A nanobody against the S4 domain-containing protein YaaA

The starting design is a 125-residue nanobody that sits against its target, the S4 domain-containing protein YaaA from the Terrabacteria group, using two loops. CDR2 covers the end of a helix and the hydrophobic surface beside it, while CDR3 runs along the target's first strand. All structures and outcomes here come from computational prediction, with no experimental check.

Target sequence: MQIKIYTGYITLGQLLKFAGLIDTGGQVKEFIAGNSILINGEATEQRGKKIYAGDVVQINKTVFTITR

Starting nanobody: QVQLVESGGGLVQAGGSLRLSCAASGFTLDNYTVAWFRRAPGKEREFVAAINLIFGRTYYADSVKGRFTISRDHAKNTVSLQMNSLRPEDTAVYYCAAVEGIPKDIYEPDDYAYWGQGTRVTVSA

Structure prediction before any mutation:
């Protein structure tokens, strides 16, 4: 699955809000405590983590690629 | 050819309901963000509601929250806006707009690529 963006990047917090998984960026740590997030195969806990075109994101079992 | 067509507008008494539809042809909405905007006479386009069809999250302007519901019909490649408890200030031309993926600003009309021609809603006192 591919998801197009129109900026140089999006942050993990922006992505989780867009997905409806959190309401604010302050909820990222709580979300990660109960869920698995990998960016290019590496775990992260930072709401400000930048996600660029070509990056592969996995949230639990869902895998998608960011495109421009 | 890519096209959005709105339908369902009309004249209704205050307190009444209408259901608008936005049908897409020439493309599927599956990876799109779809929004309704409205334009009252003499005013700029105003954000009403949006749904990202990637994840299904919905968004509403404060002025319509609790009264309007945006939804999709997967089988018909259509997004609908159910408008309940209509008020005279809801009178406007309602436009459907779409953009692939995640727009820079979901509330900003200029971030949407495709637009319908609009459907007129008139709410009488």
């Amino acid at each position: 699955m591919q998801i197009k963006i129109y900026t140089g990047y999006i942050t993990l917090g922006q992505l989780l809000k867009f997905a409806g998984l959190i309401d604010t960026g302050g909820q990222v740590k709580e979300f990660i405590a109960g869920n698995s997030i990998l960016i290019n195969g590496e775990a992260t806990e930072q709401r400000g983590k930048k996600i660029y075109a070509g990056d592969v994101v996995q949230i639990n079992k869902t895998v998608f690629t960011i495109t421009r | 050819q890519v096209q959005l067509v709105e339908s369902g507008g009309g004249l209704v008494q205050a307190g009444g309901s209408l259901r608008l539809s936005c049908a897409a042809s020439g493309f599927t909405l599956d990876n799109y963000t779809v929004a309704w905007f409205r334009r009252a006479p003499g005013k700029e386009r105003e954000f009403v509601a949006a749904i990202n069809l990637i994840f299904g999250r919905t968004y509403y302007a404060d002025s319509v929250k609790g009264r309007f519901t945006i939804s999709r019909d997967h089988a018909k490649n259509t997004v609908s806006l159910q408008m309940n408890s209509l008020r005279p200030e809801d009178t406007a031309v309602y436009y459907c707009a779409a953009v692939e993926g995640i727009p820079k600003d979901i509330y900003e009309p200029d971030d949407y690529a495709y637009w319908g021609q609009g459907t007129r809603v008139t709410v009488s006192a």

Residues are numbered sequentially along each chain, not by an antibody scheme. In CDR2, Ile54 and Phe55 share a patch formed by target Ile3, Phe18, Ala19 and Phe64, while Asn52 and Arg57 hydrogen-bond to the target backbone at Phe18 and Lys17, respectively. In CDR3, Val99 and Lys104 rest on target Tyr6, and the main chains of Glu100 and Ile102 hydrogen-bond to target Tyr6 and Lys4, respectively.

The first mutant, Y59W in CDR2, is predicted to be beneficial. The tyrosine only grazes target Lys17 and Phe18, whereas tryptophan settles against Phe18, probably because its larger ring system spans the gap. This becomes the current lead.

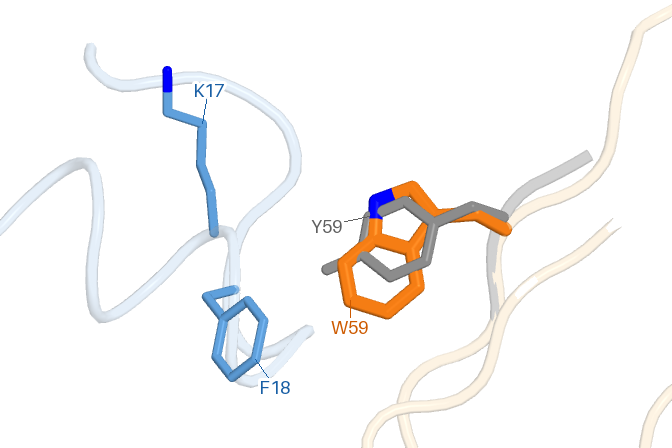
Y59W beside target Lys17 and Phe18, with the old side chain gray, the new one orange and target residues blue. These views use one predicted model apiece and draw its polar contacts as dashes; only those that persist from model to model count as bonds in the text.

T33Y/N52F/R57F is predicted to be strongly deleterious. In the lead, CDR1's Thr33 just brushes target Phe18, while Asn52 and Arg57 bond to the backbone at the helix end. The mutant has no reliable placement on the target. Phenylalanine cannot make those bonds, and three new rings may crowd the site, but the blame cannot be divided.

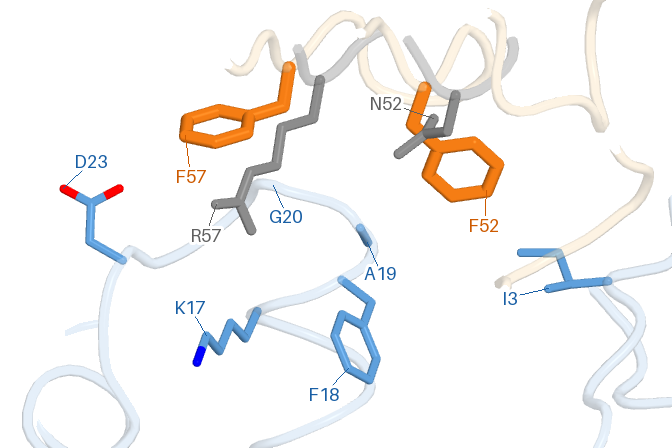
R57F and N52F near target Ile3, Lys17, Phe18, Ala19 and Gly20.

For E100Q in CDR3, the prediction is strongly deleterious. Glu100 lies against target Lys4 and bonds to target Tyr6 through its backbone; with glutamine, the binding mode becomes uncertain. The charge beside the lysine is lost, but glutamine could make both contacts, so they do not explain so large an effect.

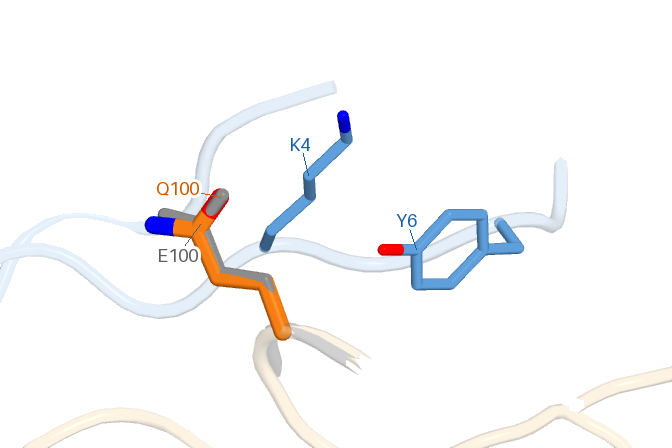
E100Q overlaid on the earlier design's pose, with target Lys4 and Tyr6.

Combining F55A/E100R/I102N is predicted to be highly deleterious. Phe55 and Ile102 both cover target Ile3 and Phe18 in the lead, and no convincing complex emerges for the mutant. Removing that hydrophobic cover could be responsible, as could placing arginine beside target Lys4.

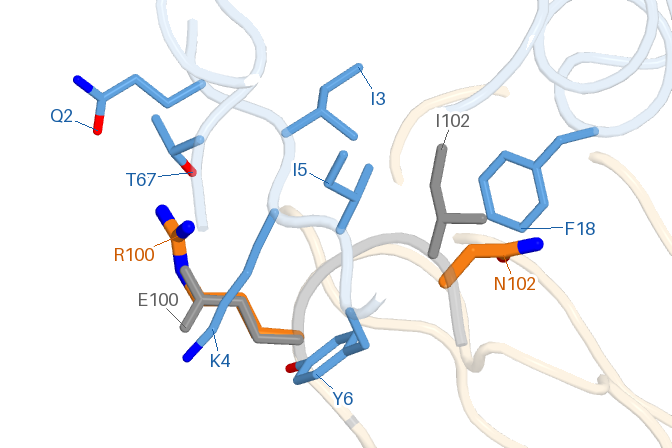
I102N and E100R on the earlier pose, near target Ile3, Lys4, Tyr6 and Phe18.

D30N/E100P/I102S is also predicted to be severely deleterious, with no dependable pose. Asp30 in CDR1 has no stable target contact, so suspicion falls on CDR3. Proline lacks a backbone NH and may disturb the bond to target Tyr6, while serine is a poor replacement for isoleucine against target Ile3, Ile5 and Phe18.

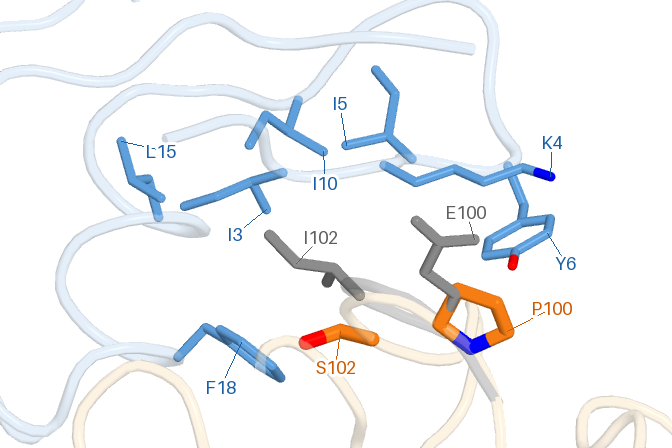
I102S and E100P on the earlier pose, near target Ile3, Lys4, Ile5, Tyr6 and Phe18.

On its own, N52F is predicted to be beneficial. Asparagine's hydrogen bond to the target Phe18 backbone gives way to a ring contacting target Ile3, Phe18 and Ala19, apparently a good trade on this nonpolar surface. Its neighbors adjust: Ile54 leaves target Phe18 and reaches Met1, Phe55 leaves target Ile3 and Phe18 and reaches Leu21, and Asn31 in CDR1 gains a bond to the target Gln2 backbone. The earlier triple containing N52F therefore probably suffered from its other substitutions or their combination. The current lead is now N52F/Y59W.

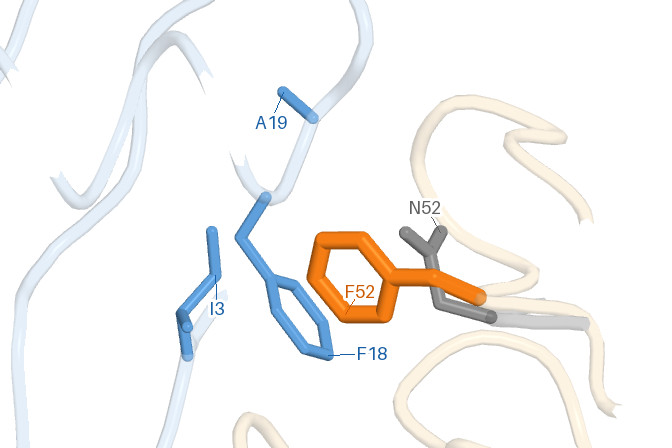
N52F with target Ile3, Phe18 and Ala19.

K104R in CDR3 is predicted to be neutral. Arginine keeps lysine's contacts with target Tyr6 and Thr7 and adds a hydrogen bond to the Tyr6 backbone. However, Phe52 loses target Ala19 and Phe55 loses target Leu21, perhaps cancelling the gain. The lead keeps its lysine.

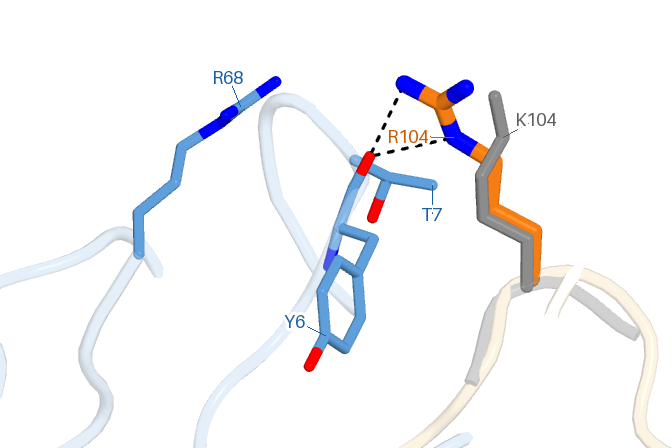
K104R with target Tyr6, Thr7 and Arg68.

A strongly deleterious effect is predicted for I102D. Ile102 pairs its backbone with that of target Lys4 and sets its side chain against target Ile3 and Phe18. The aspartate mutant cannot be placed reliably, plausibly because burying a carboxylate among those residues is costly.

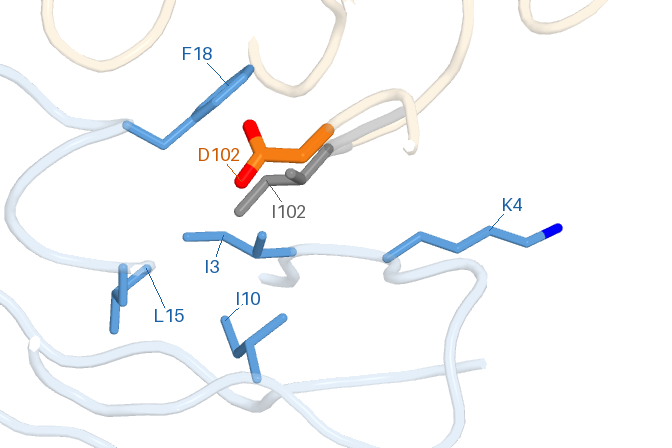
I102D on the earlier pose, among target Ile3, Lys4, Ile10, Leu15 and Phe18.

P103Y, one position along, is predicted to be highly deleterious. Pro103 rests on target Phe18, and with tyrosine there is no well-defined complex. Proline probably both fits the space and holds CDR3 in shape.

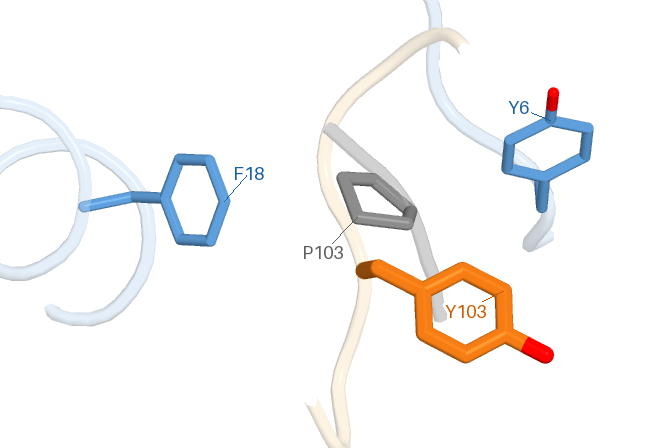
P103Y with target Tyr6 and Phe18.

The prediction for W59Y/Y112K/A113N is deleterious. The restored Tyr59 contacts target Phe18 and even bonds to its backbone, but Asn31 loses its bond to target Gln2. CDR3 positions 112 and 113 make no lasting target contact before or after. The result agrees with the earlier preference for tryptophan, though those two substitutions could act indirectly.

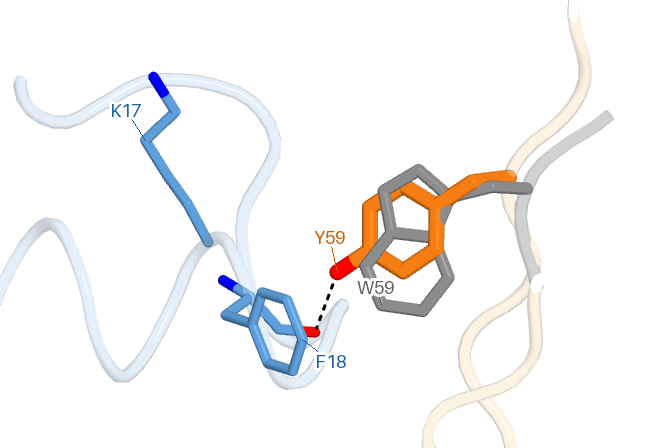
W59Y with target Lys17 and Phe18.

E100Y is predicted to be severely deleterious. Glutamate's contacts with target Lys4 and Tyr6 give way to an uncertain pose. A rigid ring may fit beside the strand less easily than a slim, flexible side chain.

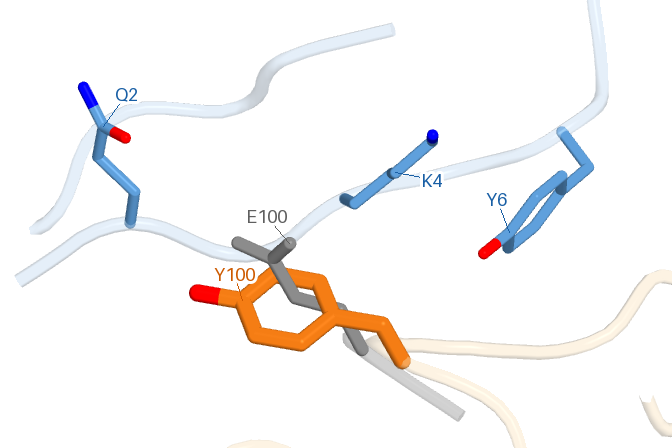
E100Y with target Gln2, Lys4 and Tyr6.

Back in CDR2, R57S is predicted to be deleterious. Arginine bonds to the target Lys17 backbone and lies over target Ala19 and Gly20; serine bonds to the Phe18 backbone instead and gives up that packing. Phe55 regains target Ile3 but loses Leu21, Phe52 loses target Ala19, and Asn31 loses its bond to target Gln2. Arginine's reach seems to help seat the loop.

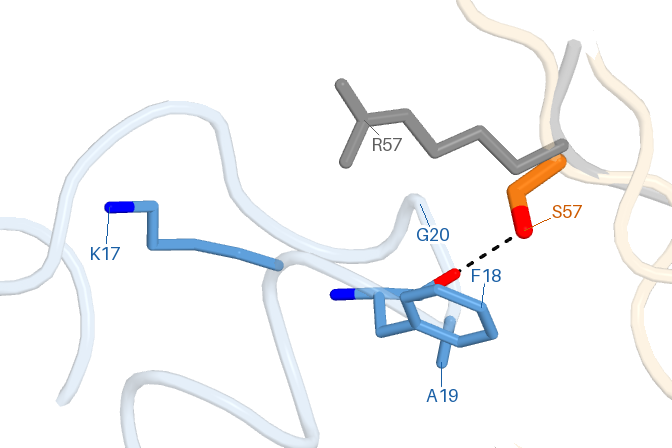
R57S with target Lys17, Phe18, Ala19 and Gly20.

With G101Y in CDR3, the predicted effect is strongly deleterious. Gly101 only skims target Ile3 and Lys4, and the mutant finds no clear binding mode. Glycine lies between two residues whose backbones bond to the target, so its small size or conformational freedom may permit that close approach.

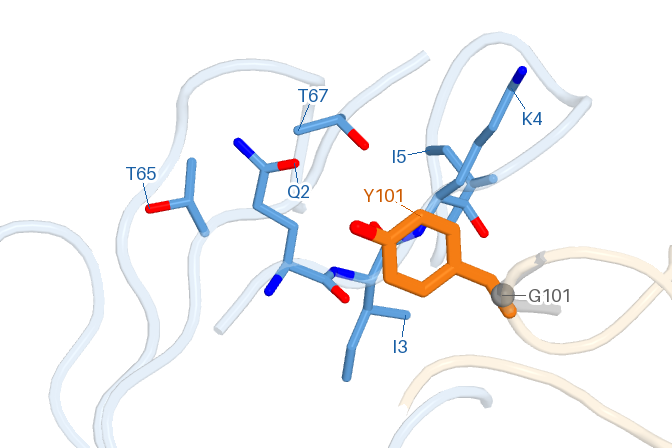
G101Y on the earlier pose, near target Gln2, Ile3, Lys4 and Ile5.

P103I is predicted to be highly deleterious. Isoleucine could in principle replace proline's nonpolar contact with target Phe18, yet no trustworthy pose results. Together with the tyrosine mutant, this suggests that proline's geometry matters beyond its hydrophobicity.

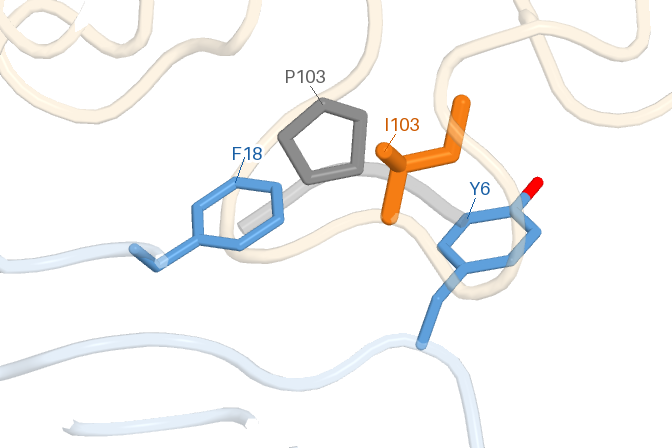
P103I with target Tyr6 and Phe18.

E100W likewise has a strongly deleterious predicted effect. Where glutamate lies along target Lys4, tryptophan leaves the complex ill-defined, reinforcing the inference that large aromatics do not suit this position.

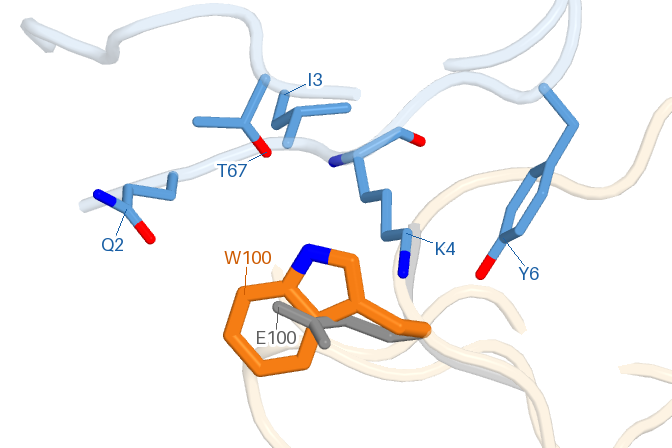
E100W on the earlier pose, near target Gln2, Ile3, Lys4 and Tyr6.

I54P/E100Q/K104R is predicted to be beneficial. Pro54 keeps isoleucine's contact with target Ile3 but not Met1, Gln100 reproduces glutamate's contacts with target Lys4 and Tyr6, and Arg104 again adds a bond to the target Tyr6 backbone. This time Phe52 and Phe55 keep their contacts, perhaps because proline steadies CDR2. No single substitution can take the credit: K104R alone is neutral, E100Q alone is strongly deleterious in an earlier lead, and I54P is untested alone. All three enter the current lead.

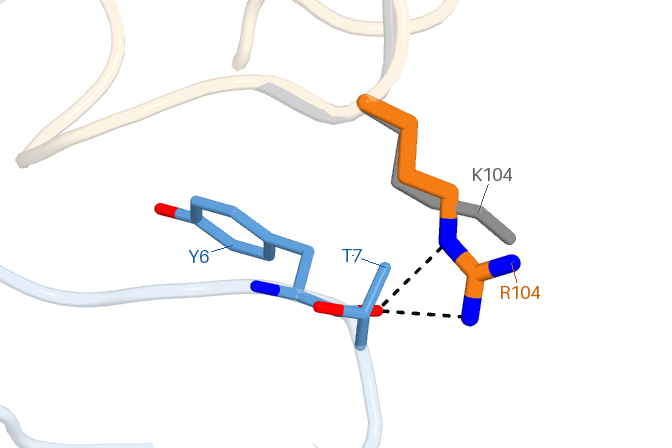
K104R with target Tyr6 and Thr7.

F52L is predicted to be severely deleterious. Phe52 spans target Ile3, Phe18 and Ala19, whereas the leucine mutant has no reliable placement. Hydrophobicity alone appears insufficient, and the ring's breadth and flat shape probably matter.

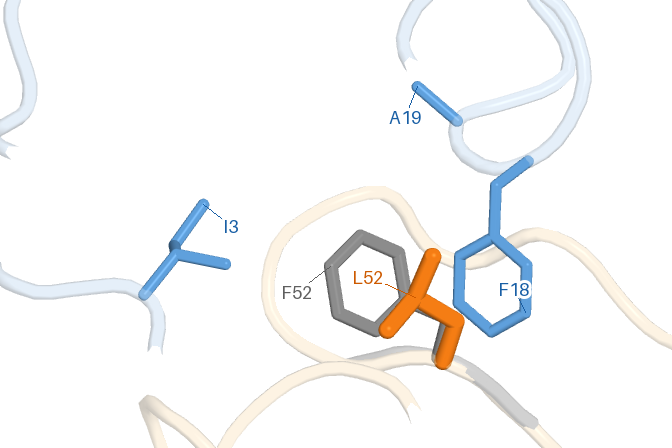
F52L on the earlier pose, with target Ile3, Phe18 and Ala19.

The best design overall is N52F/I54P/Y59W/E100Q/K104R, predicted to be far better than the start and to have a confidently placed interface.

Its sequence: QVQLVESGGGLVQAGGSLRLSCAASGFTLDNYTVAWFRRAPGKEREFVAAIFLPFGRTWYADSVKGRFTISRDHAKNTVSLQMNSLRPEDTAVYYCAAVQGIPRDIYEPDDYAYWGQGTRVTVSA

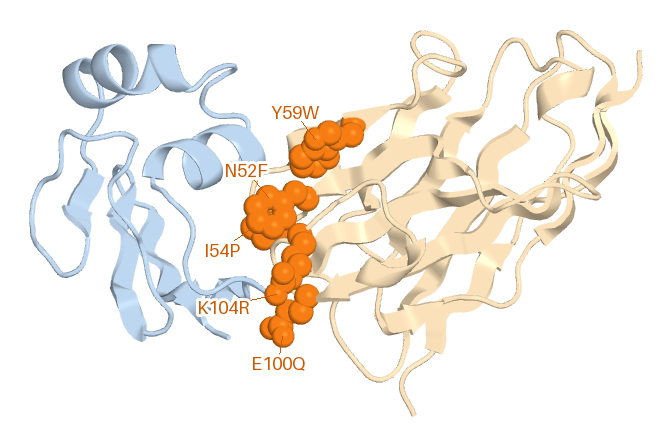
The whole final complex, with the target pale blue, the binder pale orange and side chains that differ from the start as orange spheres.

Against this target, the predictions favor hydrophobic cover for the patch around its Ile3, Phe18 and Ala19. On the binder, that means phenylalanine at 52, tryptophan at 59, isoleucine at 102 and proline at 103, supported by Pro54 and Ile106, with Phe55 extending to target Leu21 and Phe64. Around this core they favor hydrogen bonds to the target backbone: binder Arg57 to Lys17, Asn31 to Gln2, and the Ile102 main chain to Lys4. Binder position 104 accepts lysine or arginine against target Tyr6, and position 100 suits a slim polar side chain, glutamate or, in the final combination, glutamine.

The predictions argue against aromatic bulk at binder positions 100 and 101, a carboxylate at 102, replacing Pro103, and shortening Arg57 to serine or Phe52 to leucine. They also suggest that a new hydrogen bond is worth little unless the surrounding contacts survive.